The target is a bacterial RidA family protein: MAAPESAAAGQAPAEPAPAPPFRRFVRAGDFVFVSGQASVDEAGRLVPGTFEEQLRLSMENVRRVLAQAGLDLDHVVRTGCYVHDPADALEFNRLYREYFQAPLPARTTLTGCLTDDVRFEIDVVAYAGGEG

The starting binder is a nanobody, numbered sequentially along its chain: QWQLVESGGGLVQAGGSLRLSCTASGFTISNNRLGWYRQTAGNEREWVALILVTGYPLYADSVKGRFTISRDNAKNTVYLQMNSLKPEDTAVYYCTASDYSSRYGSEPYWGQGTPVTVSS

In silico complex, binder last:
């Protein structure tokens, strides 16, 4: 039985990116503050794509961070949404409804605040208090 | 111990097709983001495709319309259907799995790689 082909690749795993100057989330009392999530893979590299493609990966990244805090999207009480191109506003609202239903979180939306490569970013505040 | 094992690589003429498979053992893939990366000699691995936990697929521009990623949770397997292959697709293909709780900066799980050669 031969060793896995990891020996054929011959290289150490990719070095992790340096730690950023912020935490992925912070718990303060019953609230959890989640740093902005964009369309990045596990190594922190941007995954390019259309607005929808970037939004869907960004939302999965939010869900992953919330899960690390023992929460899910139903706990979210506020979203900060960053939509680079104002022309994406209708598509943004349509897709947003797939992830957030009543009772809706409070929301701020800013446009023109990202880069040409980053079409969408989102931060959230979640509330872990109560039975909900 | 758990692992990922790729299969389905080989030699194919340009314009042809291959289907890569990657089967997980020791864990279930249902809560994992899965992906395919490829590497040519002397270069870093490049992202090819991801399939999100929800089943939504993402593709690198160079393969959009030609490659399809899919998952079969019952078989604990992720696939990459590669059509209209070009010589530029020649590489060692690696599958990956990341669980829902992966931390920033941690490595995803990697398979051993399966070589694909596309001849003109």
């Amino acid at each position: 039985m031969a060793a896995p082909e990891s020996a054929a690749a011959g290289q150490a795993p990719a070095e992790p990116a340096p730690a950023p100057p912020f935490r992925r989330f912070v718990r303060a009392g019953d609230f959890v503050f989640v740093s902005g999530q964009a369309s990045v893979d596990e190594a922190g590299r941007l995954v390019p794509g259309t607005f929808e493609e970037q939004l869907r990966l960004s939302m999965e990244n939010v869900r992953r961070v919330l899960a690390q805090a023992g929460l899910d999207l139903d706990h979210v009480v506020r979203t900060g949404c960053y939509v680079h191109d104002p022309a994406d506003a209708l598509e943004f609202n349509r897709l947003y409804r797939e992830y957030f239903q009543a009772p809706l979180p409070a929301r701020t939306t800013l446009t023109g605040c990202l880069t040409d490569d980053v079409r969408f970013e989102i931060d959230v505040v979640a509330y872990a208090g109560g039975e909900g | 111990q758990w692992q990922l094992v790729e299969s389905g690589g080989g030699l194919v003429q340009a314009g042809g097709s291959l289907r890569l498979s990657c089967t997980a053992s020791g864990f279930t893939i249902s809560n994992n983001r899965l992906g395919w990366y490829r590497q040519t000699a002397g270069n870093e691995r490049e992202w090819v495709a991801l399939i999100l936990v929800t089943g939504y697929p993402l593709y690198a521009d160079s393969v959009k319309g030609r490659f399809t990623i899919s998952r079969d949770n019952a078989k604990n397997t992720v696939y990459l259907q590669m059509n209209s292959l070009k010589p530029e697709d020649t590489a060692v293909y690696y599958c990956t799995a990341s669980d829902y709780s992966s931390r920033y900066g941690s490595e995803p799980y990697w398979g051993q790689g399966t070589p694909v050669t596309v001849s003109s």

All structures and outcomes here are computed predictions rather than measurements, so real binding may differ.

## Variant 1: L52Y

L52Y, in CDR2, ranks far lower than the starting design, which remains the incumbent. Leu52 lies against Arg56, Leu57 and Glu60 on a target helix, where a leucine can meet both another leucine and the hydrocarbon stems of charged side chains. With tyrosine there is no reliable pose to inspect, but a reasonable inference is that the longer, rigid ring does not fit.

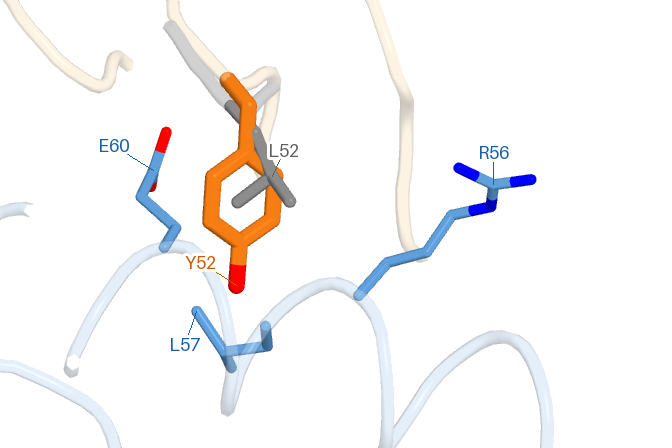
L52Y is overlaid on the earlier design's pose, with the old side chain in gray, the new one in orange and target residues Arg56, Leu57 and Glu60 in blue. Dashes in these pictures mark polar contacts in a single prediction; the description keeps to bonds found in a majority of the models.

## Variant 2: S98Y

The CDR3 mutation S98Y also ranks far lower. Ser98 rests against the target's Glu42 and hydrogen bonds to it, whereas the tyrosine variant cannot be placed with confidence. Tyrosine keeps a hydroxyl but carries it much farther from the backbone, on a ring that may be too bulky here.

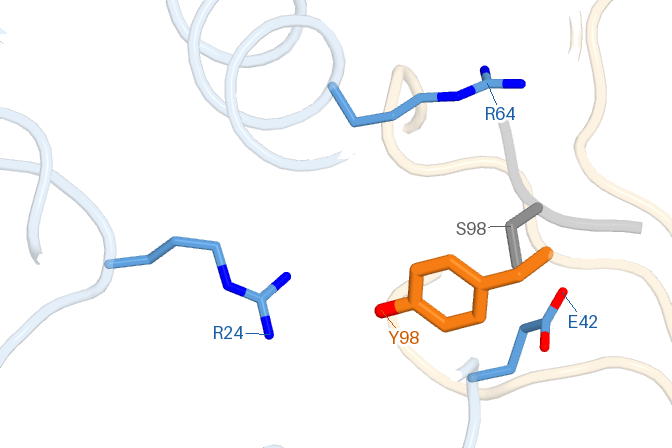
S98Y is shown with target residues Arg24, Glu42 and Arg64.

## Variant 3: R33K and Y100A

Combining R33K in CDR1 with Y100A in CDR3 puts the design far lower in the ranking. In the incumbent, Arg33 forms salt bridges with the target's Glu42 and Glu60, hydrogen bonds to Asn61 and leans on Leu57. The binder's Tyr100 covers target residues Arg63, Arg64 and Ala67.

No dependable pose emerges for the variant. Lysine keeps the charge but lacks arginine's broad, forked head, and alanine gives up the ring's packing surface, so either mutation could be responsible.

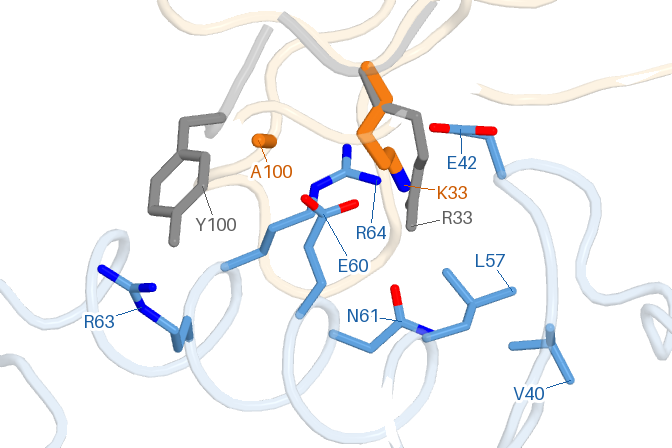
R33K and Y100A are overlaid on the earlier pose, near target residues including Glu42, Glu60, Asn61, Arg63 and Arg64.

## Variant 4: R33N and Y104D

R33N paired with the CDR3 mutation Y104D ranks far lower as well. Asparagine is short and neutral, so it cannot reproduce the salt bridges of Arg33, while aspartate replaces a ring that lies against the target's Pro20 and Arg24. Again the placement is too uncertain to read new contacts. Losing Arg33 is a plausible cause shared with the previous variant, though neither isolates it.

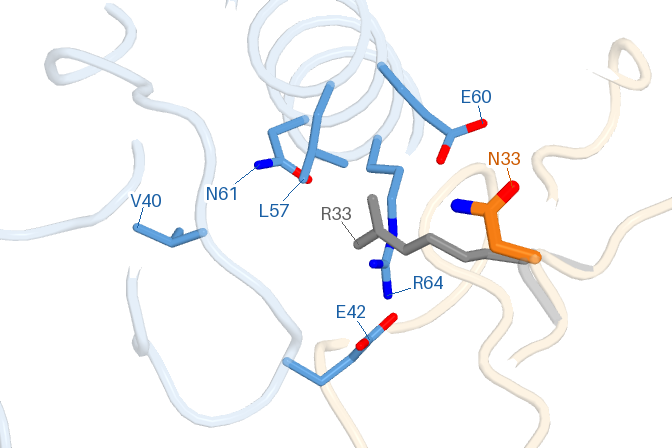
R33N is overlaid on the earlier pose, with target residues including Glu42, Leu57, Glu60 and Asn61.

## Variant 5: S98L

S98L ranks far higher and becomes the incumbent. Leucine gives up serine's hydrogen bond to the target's Glu42, but still packs against that residue and now reaches target Arg64 too. The binder shifts, and its framework Tyr94 loses contact with the target's Ala9.

Covering the nonpolar stems of these charged side chains seems to be worth more than the hydrogen bond. Given the result with tyrosine, the position probably suits a moderately sized aliphatic group rather than bulk in general.

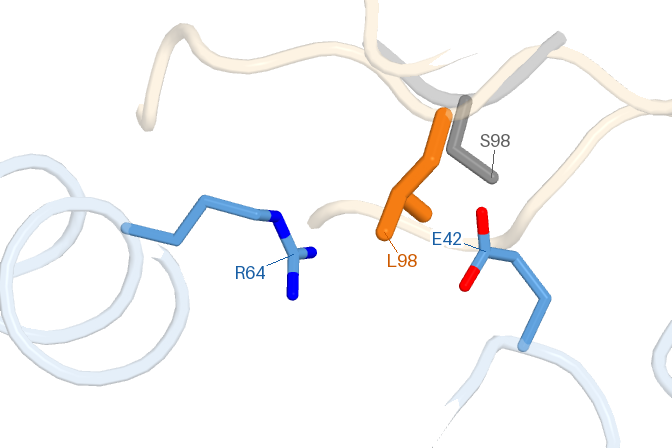
S98L is shown with target residues Glu42 and Arg64.

## Variant 6: L50Y

Adding L50Y in CDR2 gives a design that ranks far lower than the new incumbent. Leu50 only grazes the target's Asp41, Glu42, Val47 and Leu57, while Tyr50 presses against Asp41 and Leu57 and hydrogen bonds to Glu42. Locally that looks like a gain, but the pose moves and the binder's framework Tyr37 stops packing against target Asp41. The ring may make its contacts at its neighbors' expense.

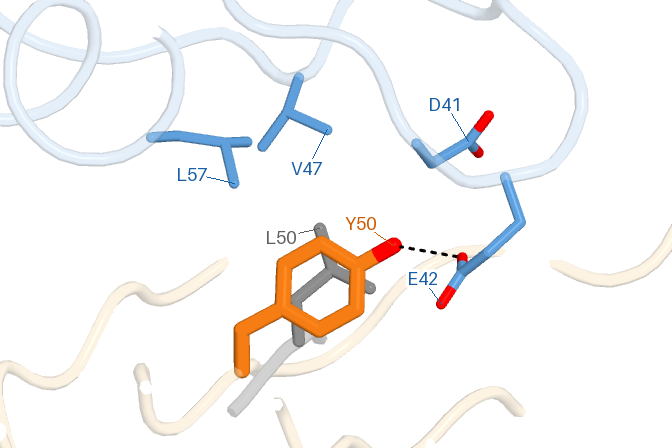
L50Y appears among target residues Asp41, Glu42, Val47 and Leu57.

## Variant 7: Y100K

With Y100K, the design ranks far lower. In the incumbent's pose, Tyr100 lies across the target's Glu60, Arg63 and Arg64 and hydrogen bonds to Arg63. Lysine merely brushes target Arg64 and Ala67, so lost packing and a positive charge near arginines are both plausible costs.

The binder also moves. Its Tyr37 trades packing on target Asp41 for a hydrogen bond to Glu42, its Ser102 gains a backbone hydrogen bond to target Gln68, and the backbone bond to target Arg64 passes from binder Ser106 to Arg103. These rearrangements evidently do not compensate.

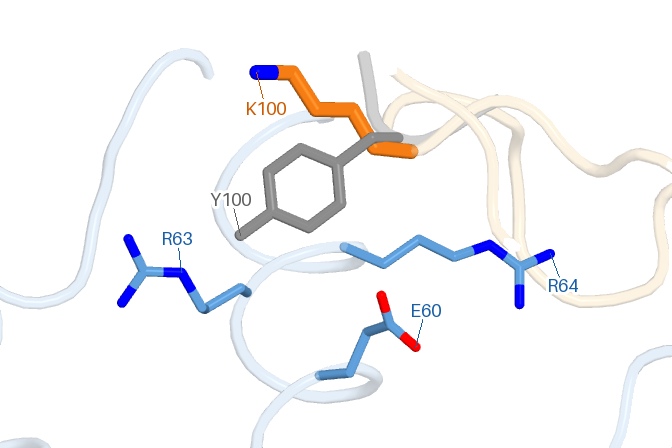
Y100K is shown beside target residues Glu60, Arg63 and Arg64.

## Variant 8: Y104S

Y104S ranks higher and is carried forward alongside S98L. Although Tyr104 touches the target in the starting design, it has no stable contact once Leu98 is present, and serine has none either. The contacts do not explain this gain.

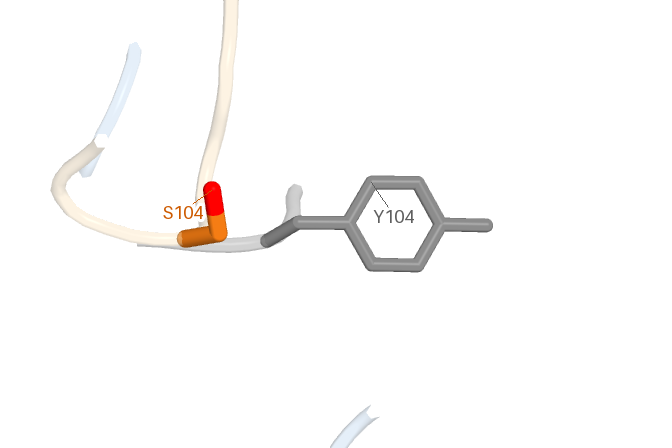
Y104S is shown with no target residue near enough to draw.

## Variant 9: P108Y

P108Y, near the end of CDR3, ranks far lower. Proline and tyrosine both sit against the target's Glu42, so the contacts offer no clear reason. Proline restricts the backbone and may help hold the loop in shape, or tyrosine may simply be too large.

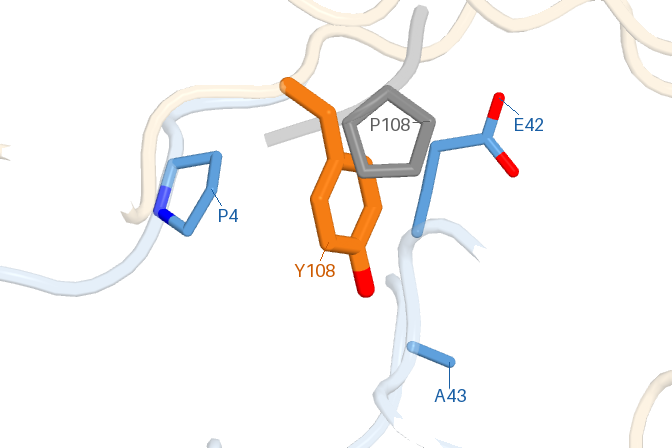
P108Y appears with target residues Pro4, Glu42 and Ala43.

## Variant 10: G105S

The CDR3 mutation G105S ranks about level with the incumbent and is not kept. Gly105 only skims the target's Arg24, Arg64 and Gln68, and serine makes just a glancing contact with Arg64. A small side chain seems to be tolerated here without adding anything.

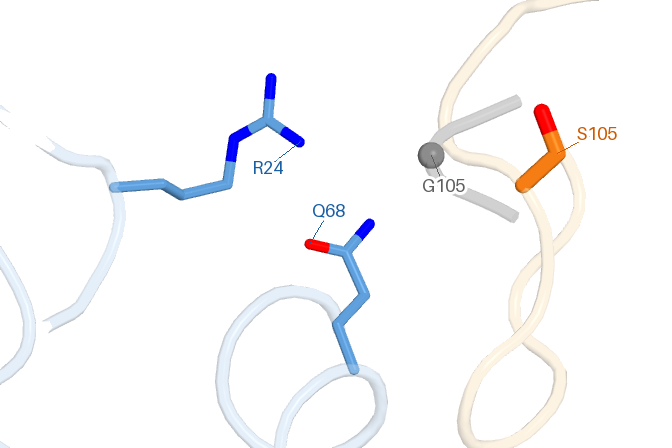
G105S is shown near target residues Arg24 and Gln68.

## Variant 11: R103G

R103G, also in CDR3, leaves the ranking essentially unchanged, so Arg103 stays. The arginine lightly touches the target's Ala67, Gln68 and Gly70, around the end of the helix, and glycine retains only a faint contact with Gln68. That such a large side chain can go suggests it contributes little.

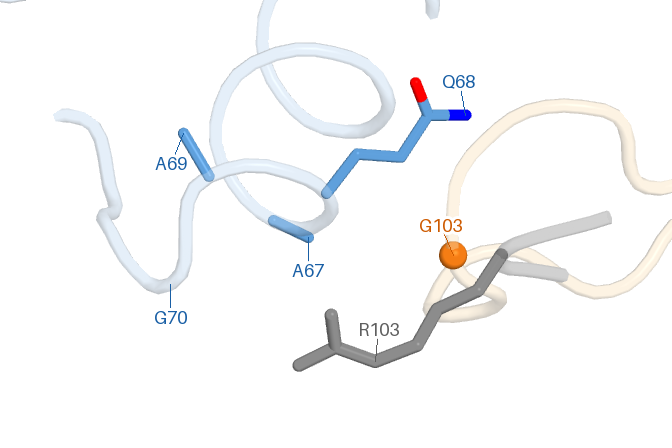
R103G is shown with target residues Ala67, Gln68, Ala69 and Gly70.

## Variant 12: V53G and Y100E

Together, V53G in CDR2 and Y100E rank far lower. Gly53 keeps the backbone hydrogen bond to the target's Glu60 but loses valine's packing against it. Glu100 gives up tyrosine's contacts with target Glu60 and Arg63, including the hydrogen bond, and only grazes Arg63, Arg64 and Ala67. Elsewhere, binder Arg33 comes away from target Leu57, and binder Tyr37 gains a hydrogen bond to target Glu42.

An acid might seem suited to the target's arginines, but Glu60 is close by and could repel it. Both mutations reduce packing on that glutamate, and their effects cannot be separated.

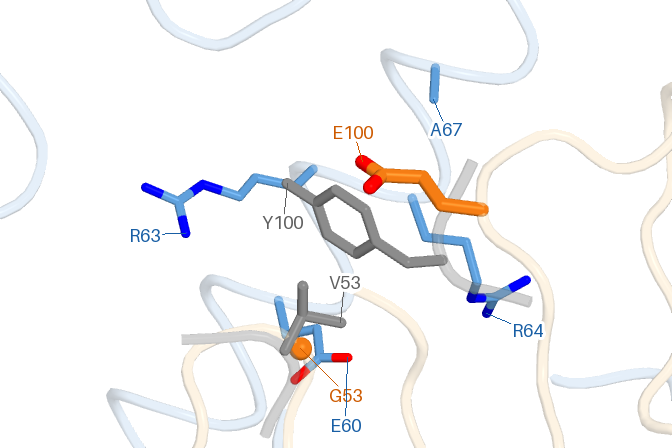
V53G and Y100E appear with target residues Glu60, Arg63, Arg64 and Ala67.

## Variant 13: Y100N and G105P

The pair Y100N and G105P ranks higher, and both mutations join the incumbent. Where Tyr100 packs against the target's Glu60 and Arg63 and hydrogen bonds to Arg63, Asn100 hydrogen bonds to Glu60 and nestles against Glu60 and Arg64. A compact, neutral amide plausibly suits this patch of mixed charge.

Pro105, like the glycine before it, hardly meets the target, just brushing Gln68. It could stiffen the loop, but this variant alone cannot divide the credit.

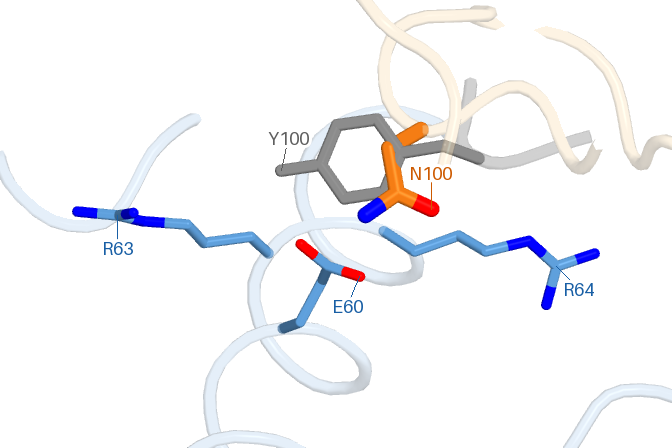
Y100N is shown beside target residues Glu60, Arg63 and Arg64.

## Variant 14: P105N

P105N ranks about the same, so proline is retained. Asparagine does much more at the interface, hydrogen bonding to the target's Arg24, Arg64 and Gln68 and packing against Gln68. The binder's Asp99 also gains a backbone hydrogen bond to target Arg64. Exposed polar groups already bond with water, which may be why these extra contacts bring no net benefit.

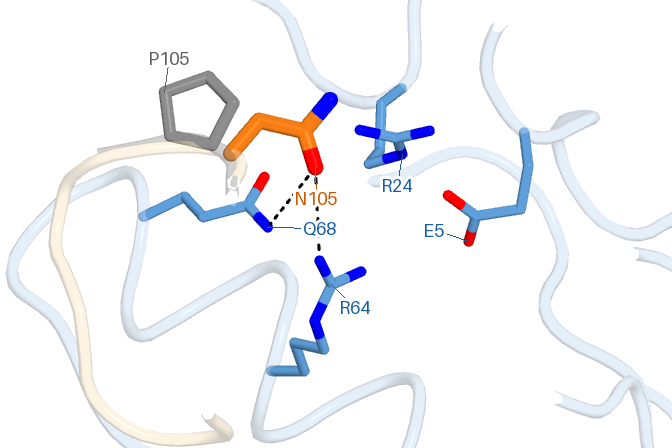
P105N appears with target residues Glu5, Arg24, Arg64 and Gln68.

## Variant 15: N100Y

Restoring tyrosine with N100Y ranks lower, and the incumbent stands. Like asparagine, the tyrosine hydrogen bonds to the target's Glu60 and packs against Glu60 and Arg64. It also adds a bond to the Glu60 backbone and contact with target Arg63, so lost contacts do not explain the drop. Because Pro105 is held constant, the comparison does show that asparagine is preferred in this loop.

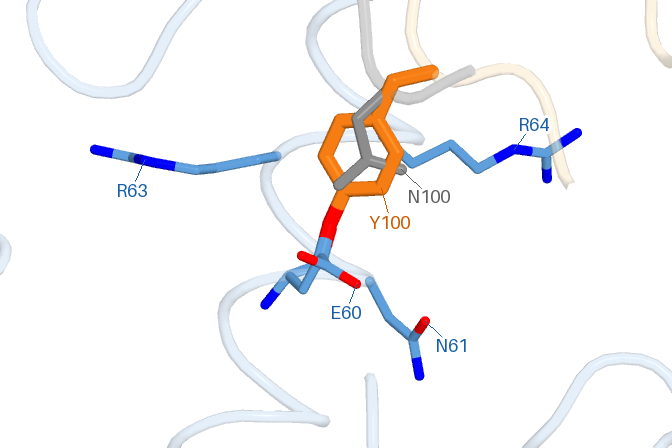
N100Y is shown with target residues Glu60, Asn61, Arg63 and Arg64.

## What the predictions favor

The best design overall is variant 13, which carries S98L, Y100N, Y104S and G105P and ranks far higher than the start, with a confidently predicted interface: QWQLVESGGGLVQAGGSLRLSCTASGFTISNNRLGWYRQTAGNEREWVALILVTGYPLYADSVKGRFTISRDNAKNTVYLQMNSLKPEDTAVYYCTALDNSSRSPSEPYWGQGTPVTVSS

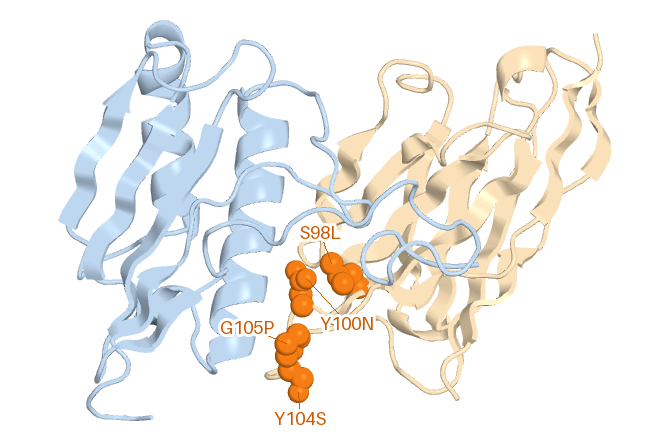
The whole complex shows the target in pale blue and the binder in pale orange, with side chains that differ from the start as orange spheres.

The modelled interface centers on the target's helical stretch from Glu52 to Gln68 and its loop around Glu42. Binder Arg33 links the two through salt bridges to Glu42 and Glu60, while Leu52, Val53, Tyr56 and Leu58 of CDR2 cover the helix. The framework adds contacts that no variant mutates: Tyr37 and Trp47 meet target Asp41 and Val47, and Glu44 and Lys64 form salt bridges with target Arg45 and Glu53.

On the binder, the predictions favor leucine at positions 50, 52 and 98, a small neutral amide at 100, serine over tyrosine at 104, and proline at 108. Arg33 and Val53 look worth keeping, although they are only changed alongside other mutations. Positions 103 and 105 appear tolerant. The changes to avoid are tyrosine at 50, 52, 98 or 108, lysine at 100 and possibly glutamate there too. Overall, the predictions favor compact side chains fitted around this target's charged residues over larger ones that simply touch more of it.